# Interface variants of a nanobody designed against TerB

Target, tellurite resistance protein TerB from Rhodocyclales: MRSYPTNSPAAIARLIAMAMLADGRLDNREIDWINHHDTAAMVGVDRETLIQVLLDCCRDVITEAEQERVFLLEEARLARLADDITDRALQKVALSAMLIIAKADGTVSEGEEPLLRYLMQRWGLTLDDLAAA

Starting nanobody, numbered sequentially along the chain: DVQLVESGGGLVQAGGSLRLSCAASGFTFGDGFMYWGRQAPGKGREWVSGIFQSLGMAAYASSVKGRFTISRDNAKNTLYLQMNNLKPEDTALYYCARFNEDGRGVARVYWGQGTQVTVSS

A model of the two together, with the target as the first chain:
Amino acid sequence: MRSYPTNSPAAIARLIAMAMLADGRLDNREIDWINHHDTAAMVGVDRETLIQVLLDCCRDVITEAEQERVFLLEEARLARLADDITDRALQKVALSAMLIIAKADGTVSEGEEPLLRYLMQRWGLTLDDLAAA
Amino acid sequence: DVQLVESGGGLVQAGGSLRLSCAASGFTFGDGFMYWGRQAPGKGREWVSGIFQSLGMAAYASSVKGRFTISRDNAKNTLYLQMNNLKPEDTALYYCARFNEDGRGVARVYWGQGTQVTVSS
């Protein structure tokens, strides 16, 4: 995984990108959501930057893979993703954006649920904390 | 079974052009991430260009940006690499690859056998 500055908009955008990858596929509704929603504004990046982070995330995962299988949600990867965001307000924004994307798919997928659960546990946040934001 | 078969390689003079093709089968073409890589003799694999199929958006290594164009034909299940203004340092075995995710947090990478491109001075 490439390095982003701690608490940067790119670090947050990468969490969103990992949630989209963990979903298993992007359907037309998810693509339309990216193209028509202000997710980039919500996390403080423009839409082109969010899409570029998604492409870079795919490249980094492939470049780091030395075998045919890549575990997107392995502990070391999740810890690095989580530790790039240390500000509590930004953690809430990131989780809220990820939940909005998950809702656009209709249900939280088997790939997305472990990522969301890991982040909430590591950051010490609950759904009530997100509603109060 | 996933299969990726590259073609279109060959010998070309510097400044020339080639178009590589990658015939894909055994999966739904048009989802996931596909890319071209290359490996020069005695070197490691180098990422060249990739395309995020659902968005139709492409990325390029800095060494080929502006000279190479990745594209696809979903009706033919074929990925392309148009290579223009070729240089001797572009000499390599070129292979296509597929990155696909299973919805459970695991991705798989499939590689073809490659097609040789040799650029003479």

All structures and binding effects described here were computed rather than measured.

## The CDR loops and neighbouring framework

The sequence containing S54L and G103R was predicted to bind the target far more loosely than the starting nanobody, which remained the template. Binder Ser54 in CDR2 had grazed target Leu26 and Ile31, while Gly103 in CDR3 had shared a backbone hydrogen bond with target Gly111. Both replacements added considerable bulk, but the mutant could not be placed reliably on the target, so its contacts offered no explanation.

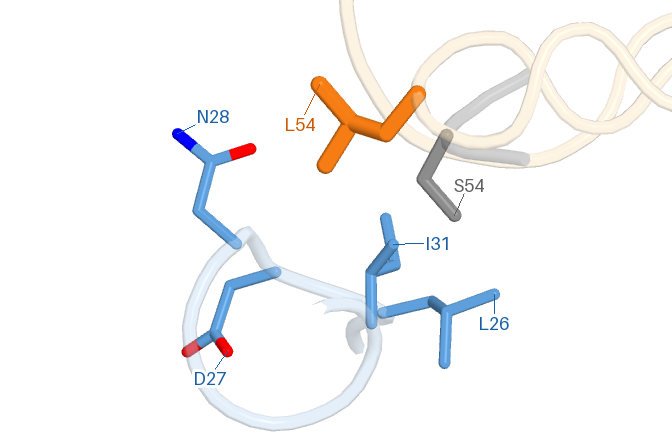
S54L beside target Leu26, Asp27, Asn28 and Ile31, with the old side chain gray, the new one orange and target residues blue. Throughout, dashed lines are the polar contacts of just the one model drawn; only those that persist from model to model count as bonds in the text.

Together, F33D and G103M seemed to hurt predicted binding. Binder Phe33 in CDR1 had rested against target Leu55, Cys58 and Ile62, a nonpolar helical surface that would be expected to suit a charged aspartate poorly. This remained an inference, because the mutant's binding geometry was uncertain and binder Gly103, the backbone partner of target Gly111, had also changed.

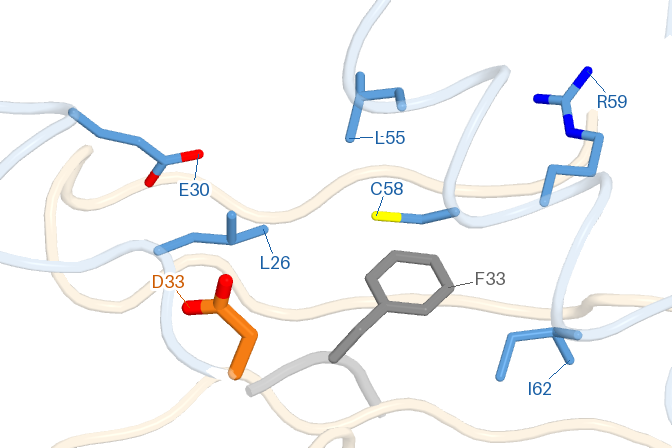
F33D with target Leu26, Glu30, Leu55, Cys58, Arg59 and Ile62.

Where E101V was made, the binder's predicted affinity climbed sharply. Binder Glu101 in CDR3 had lain against target Leu21 and Gly24, whereas valine contacted target Leu21 and Leu72. A small hydrocarbon side chain probably suited these leucines better than a carboxylate, which is costly to withdraw from water. The nanobody also shifted, bringing its Trp47 against target Leu55 and its Trp111 against target Glu66, while giving up the salt bridge from its Arg104 to target Glu110. This mutant became the template.

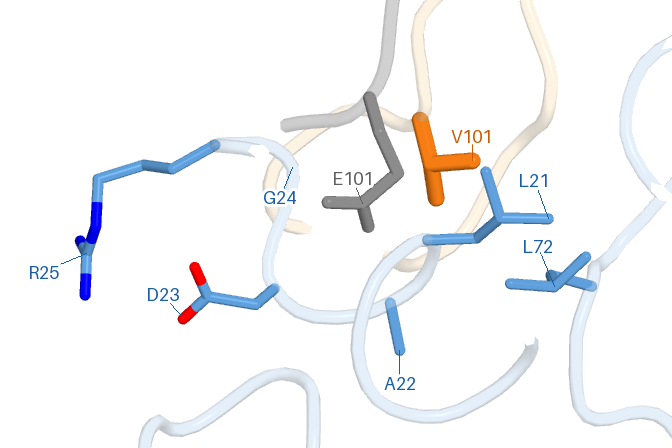
E101V among target Leu21, Ala22, Gly24 and Leu72.

When Y35V and L55R were introduced, the modelled complex was weaker. Valine at binder position 35 still reached target Ile62, as tyrosine had. In CDR2, however, Leu55 had touched target Asn28 and Ile31, and arginine found no lasting partner. The pose moved, and binder Trp47 left target Leu55. Reduced nonpolar contact was a plausible cause, although the two edits were not separated.

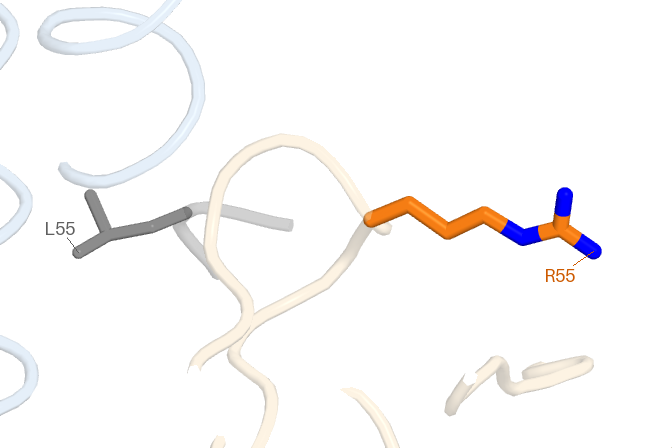
L55R, with the old binder laid onto the new pose and no target residue near enough to be drawn.

## The face against the target helices

The sequence containing F52V and F99L was predicted to bind more tightly. Binder Phe52 in CDR2 had covered target Leu54, Leu55 and Cys58, of which valine retained only Leu54. In CDR3, Leu99 kept target Val61 and Ile62 but released Cys58. Meanwhile, binder Tyr35 gained a hydrogen bond to target Glu66, and framework Trp47 reached target Ile62. The smaller side chains may have let their neighbours settle more favorably against the helix. Both edits entered the template.

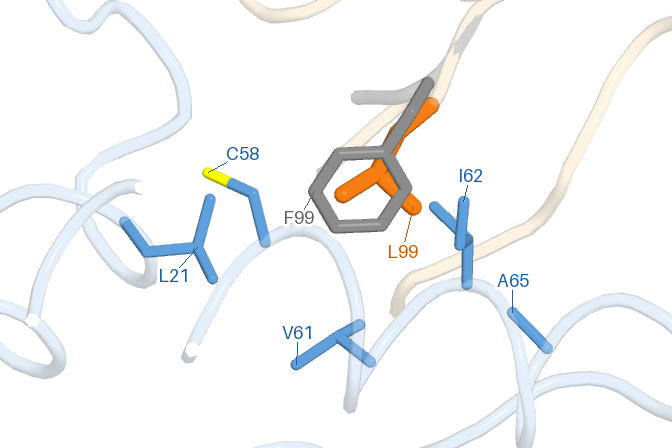
F99L facing target Leu21, Cys58, Val61, Ile62 and Ala65.

On its own, Y35W appeared to reduce computed binding. Tryptophan preserved the contact between this CDR1 position and target Ile62 but lost tyrosine's hydrogen bond to target Glu66. Binder Trp47 and Val109 also came away from target Ile62. Tyrosine probably fitted better because it offered a hydroxyl to the carboxylate on a ring small enough to leave its neighbours undisturbed.

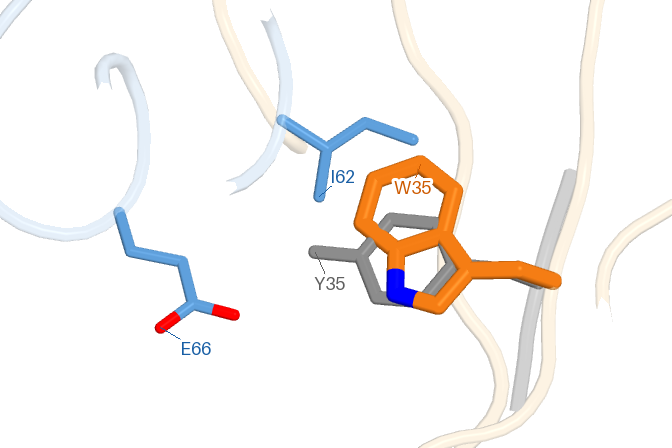
Y35W next to target Ile62 and Glu66.

Where F33Y and M57A were made, predicted affinity rose. Binder Tyr33 lay against target Cys58 and Ile62, just as phenylalanine had. Shortening Met57 in CDR2 exchanged its contact with target Ile51 for a glancing approach to target Ile51 and Leu55. Binder Arg108 also stopped leaning on the similarly charged target Arg69. These modest differences did not clearly explain the gain, and both edits were carried into the template.

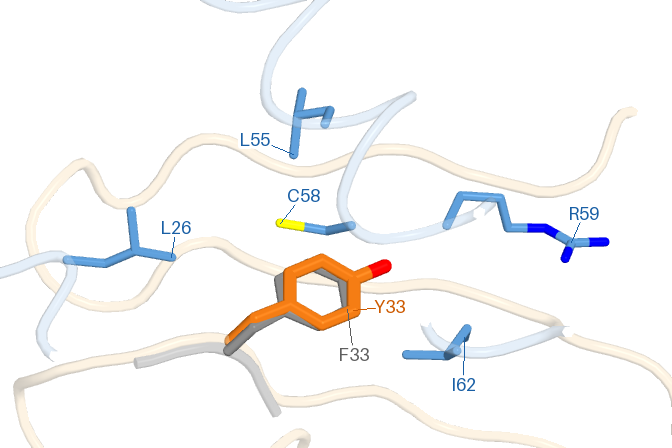
F33Y with target Leu26, Leu55, Cys58, Arg59 and Ile62.

## The rim and the target loops

When L55Y and G105I were introduced, the predicted complex was weaker. Binder Tyr55 kept leucine's contacts with target Ile31 and Ile51 and added a hydrogen bond to target Arg47. In CDR3, Ile105 preserved glycine's backbone bond to target Leu72 and reached target Leu73 and Gly111, while binder Gly103 lost its backbone bond to Gly111. The added contacts brought no net benefit, and the cause of the decline was unclear.

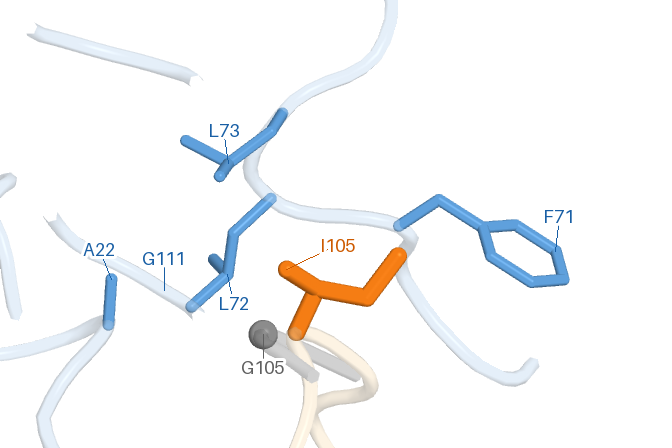
G105I near target Ala22, Phe71, Leu72, Leu73 and Gly111.

The sequence containing G32Y and L55S was computed to bind far more loosely. Binder Gly32 in CDR1 had formed a backbone hydrogen bond with target Arg25, whereas tyrosine held no stable contact. Binder Ser55 gave up leucine's packing against target Ile31 and Ile51 and only brushed target Asn28 and Arg47. Either the disrupted backbone pairing or the lost hydrophobic cover could have been responsible, and new hydrogen bonds from binder Gln53 and Ser54 did not compensate.

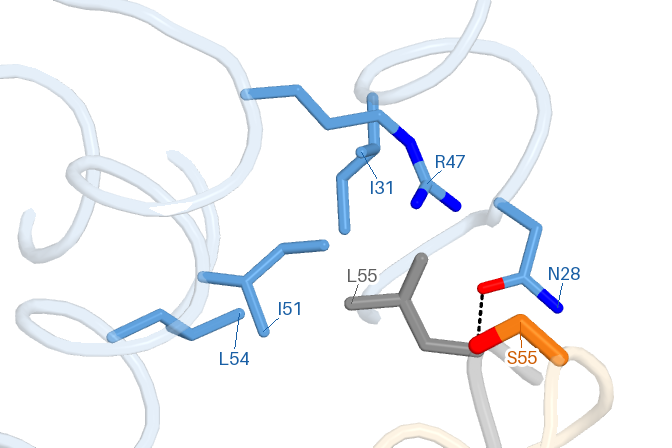
L55S with target Asn28, Ile31, Arg47, Ile51 and Leu54.

The pair D31I and R104S seemed neutral for predicted binding, leaving the template unchanged. Binder Asp31 in CDR1 had sat against the like-charged target Asp27. Isoleucine removed that pairing of charges and touched both target Arg25 and Asp27. In CDR3, Arg104 had only skimmed target Phe71, Leu73 and Glu110, and serine was similarly peripheral. Neither binder charge appeared important, unless the two effects cancelled.

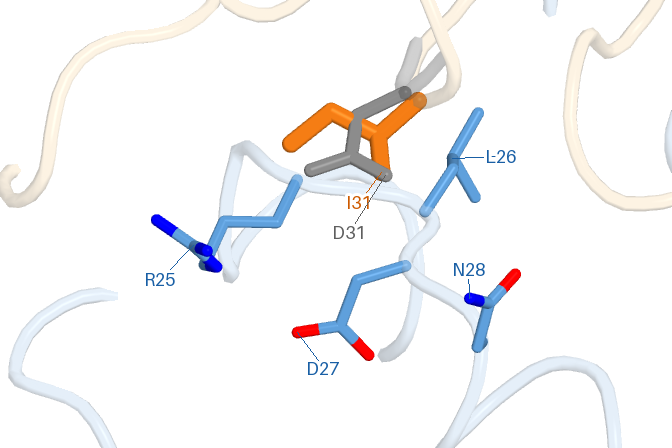
D31I alongside target Arg25, Leu26, Asp27 and Asn28.

Where D31L and G105K were made, modelled affinity was essentially preserved, and neither edit was retained. Binder Leu31 contacted target Arg25 instead of Asp27. Binder Lys105 kept the backbone bond to target Leu72 and extended over target Leu73, Glu110 and Gly111. The bond between binder Gly103 and target Gly111 disappeared again, this time with no net penalty, which suggested that its loss alone did not account for the L55Y and G105I result.

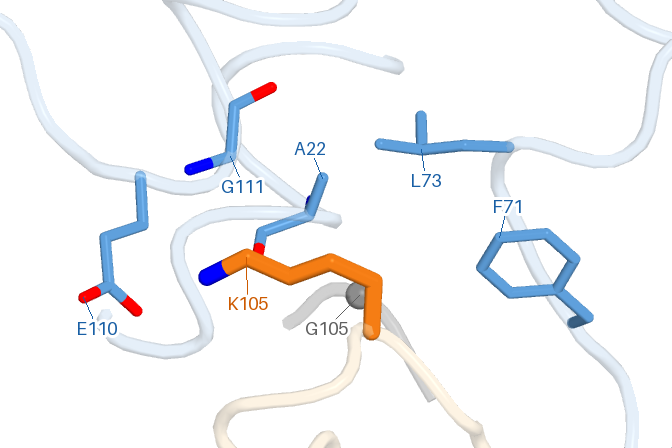
G105K beside target Ala22, Phe71, Leu73, Glu110 and Gly111.

When D31I and V52I were introduced, the predicted complex was about as tight as before. Binder Ile31 again added target Arg25 to the existing contact with Asp27. The extra carbon of binder Ile52 reached target Leu55 as well as Leu54, which valine had already touched. Position 52 thus appeared to accept either branched aliphatic residue, and the template stayed as it was.

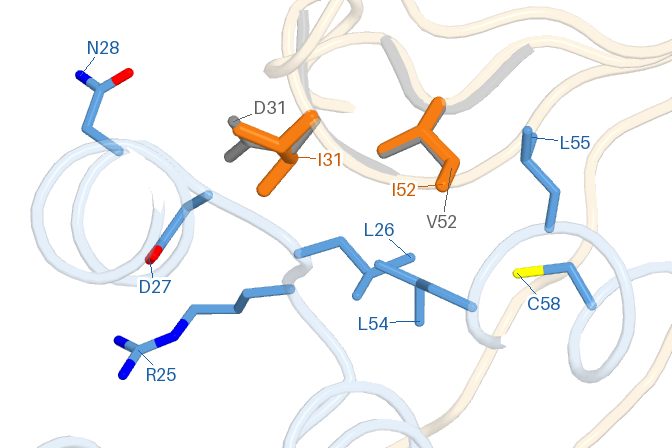
D31I and V52I with target Arg25, Asp27, Leu54, Leu55 and Cys58.

## The central patch and its borders

The sequence containing Y35M and V52R was predicted to bind more loosely. Binder Met35 still met target Ile62 but lacked tyrosine's hydrogen bond to target Glu66. Binder Arg52 kept valine's contact with target Leu54, spread onto Leu26 and Cys58, and formed salt bridges with target Asp27 and Glu30. Nearby, binder Gly32 and Ser54 traded their bonds to the target backbone for other partners. The salt bridges may have been outweighed by this rearrangement, by partial burial of charge or by the missing hydroxyl.

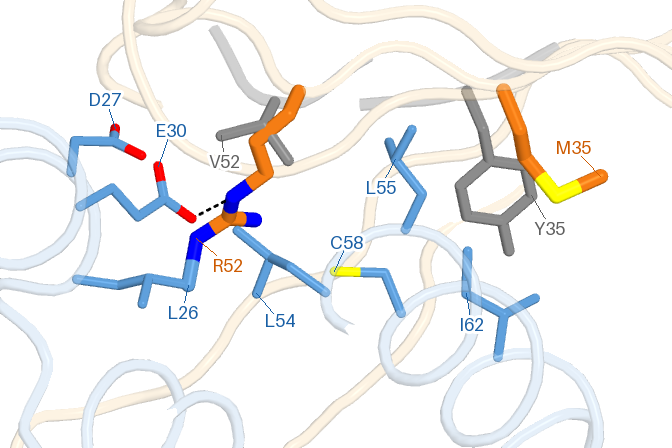
V52R and Y35M among target Leu26, Asp27, Glu30, Leu54, Cys58 and Ile62.

In combination, G32Y and G105R seemed to hurt predicted binding severely. Binder Arg105 retained the backbone bond to target Leu72, bonded to the backbone of target Ala22 and lay along target Leu73, Glu110 and Gly111. Binder Tyr32 again lost glycine's bond to target Arg25 and scarcely reached Gly24 and Leu26. Because both mutants with Tyr32 fared much worse, while lysine at 105 had been tolerated, position 32 was the likelier cause. Glycine may have allowed a close backbone approach that tyrosine obstructed.

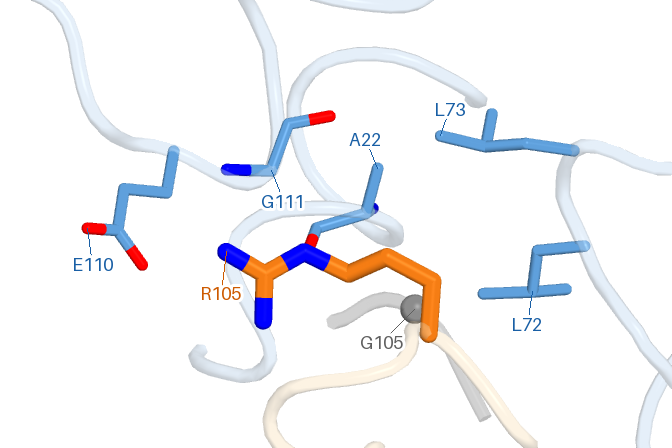
G105R near target Ala22, Leu72, Leu73, Glu110 and Gly111.

Where L99R and V101L were made, computed affinity fell steeply. Binder Arg99 kept target Val61 but lost Ile62, and binder Leu101 kept target Ala22 and Gly24 but lost Leu72. The hydrogen bond from binder Tyr35 to target Glu66 also broke, and binder Trp47 and Val109 left target Ile62. A charge on this nonpolar surface was a likely cost, although extra bulk at position 101 could have contributed.

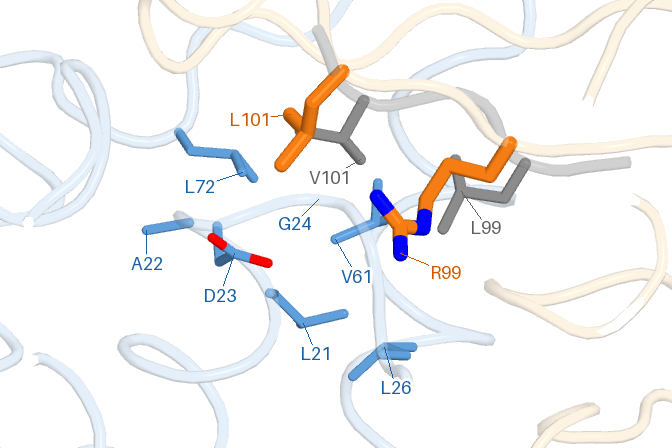
V101L and L99R with target Leu21, Ala22, Gly24, Val61 and Leu72.

When D31R and Y33L were introduced, the modelled complex was much weaker. Binder Arg31 lost aspartate's contact with target Asp27 and brought a positive charge close to target Arg25. Binder Leu33 touched target Leu26 and Cys58 but, unlike tyrosine, missed Ile62, which also lost contact with binder Trp47. Charge repulsion and removal of the aromatic ring were both plausible causes.

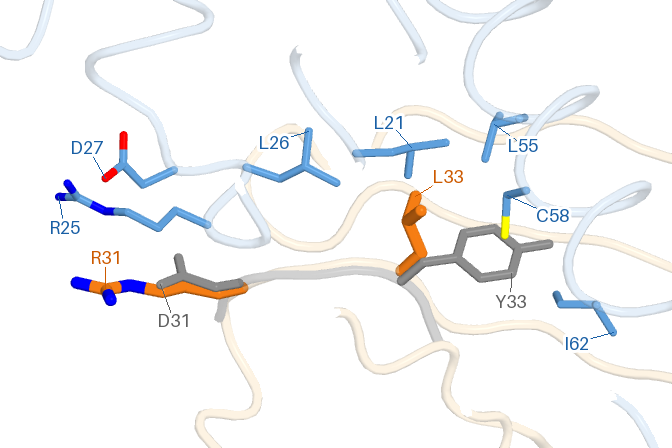
Y33L and D31R facing target Arg25, Leu26, Asp27, Cys58 and Ile62.

The sequence containing A57M and G103T was predicted to bind with roughly unchanged tightness and did not replace the template. Binder Met57 regained its contact with target Ile51. Binder Thr103 kept glycine's backbone bond to target Gly111 and added a hydrogen bond to target Glu110. Glycine therefore seemed dispensable at 103. The result also hinted that M57A had contributed little to the earlier gain, although no mutant isolated it.

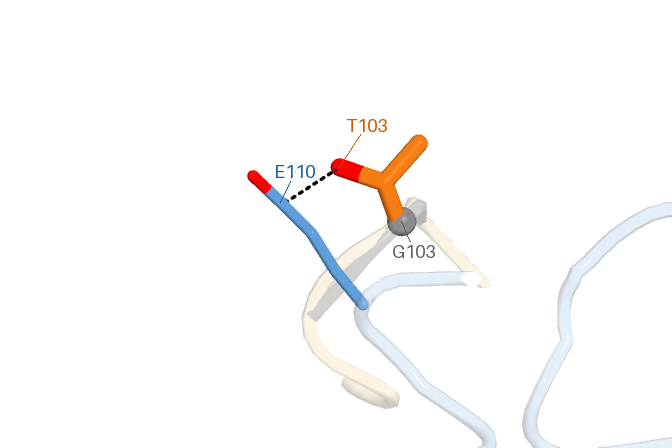
G103T next to target Glu110.

Taken together, Y33F and A107L appeared to weaken predicted binding. Binder Phe33 kept tyrosine's contacts with target Cys58 and Ile62. In CDR3, Leu107 preserved alanine's backbone bond to target Val70 and its contact with Leu72, and additionally pressed against target Val61, Ala65 and Val70. However, binder Leu99 lost target Val61, and binder Val101 lost target Leu72. The larger residue may have displaced its neighbours, though removal of the hydroxyl at position 33 could also have mattered.

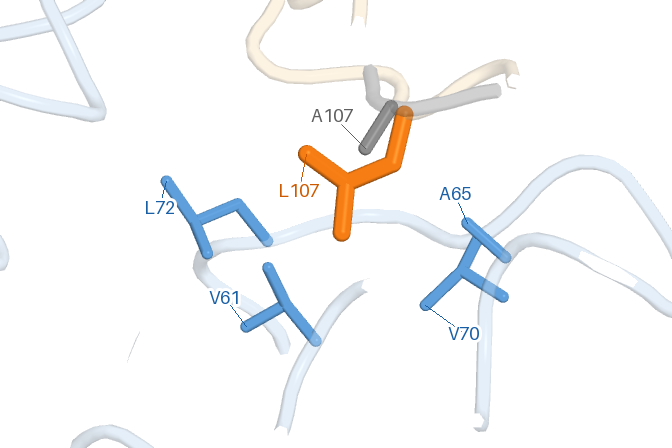
A107L among target Val61, Ala65, Val70 and Leu72.

## The whole interface

The best design was the template carrying F33Y, F52V, M57A, F99L and E101V. It was predicted to bind far better than the starting nanobody, and its interface was modelled with confidence.

Final sequence: DVQLVESGGGLVQAGGSLRLSCAASGFTFGDGYMYWGRQAPGKGREWVSGIVQSLGAAAYASSVKGRFTISRDNAKNTLYLQMNNLKPEDTALYYCARLNVDGRGVARVYWGQGTQVTVSS

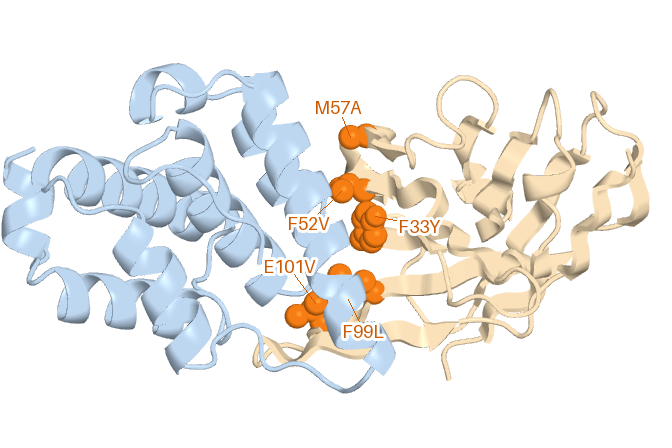
The final complex, with the target pale blue, the binder pale orange and side chains that differ from the start as orange spheres.

Overall, the predictions favored compact nonpolar side chains at the centre of the binder's surface: Val101 against target Ala22, Gly24 and Leu72, Leu99 against target Val61 and Ile62, and valine or isoleucine at 52 against target Leu54. Of these, only Val101 was tested alone. They also favored an aromatic binder residue at 33, possibly best as tyrosine, over target Cys58 and Ile62, and Tyr35 as a hydrogen-bond donor to target Glu66. Binder Leu55 covered target Ile31 and Ile51, and many weaker mutants lost the contact between framework Trp47 and target Ile62.

Along the target loops, the favored design paired backbones, joining binder Gly32, Gly105 and Ala107 to target Arg25, Leu72 and Val70, respectively. Small residues appeared preferable at binder positions 32 and 107, whereas 31, 57, 103, 104 and 105 each tolerated some substitution. Largely on the evidence of paired edits, the predictions disfavored charges at binder positions 33, 52, 55, 99 and 101, arginine at 31, and replacement of Gly32, Tyr35 or Leu55. Larger side chains that added contacts while disturbing their neighbours brought no predicted gain.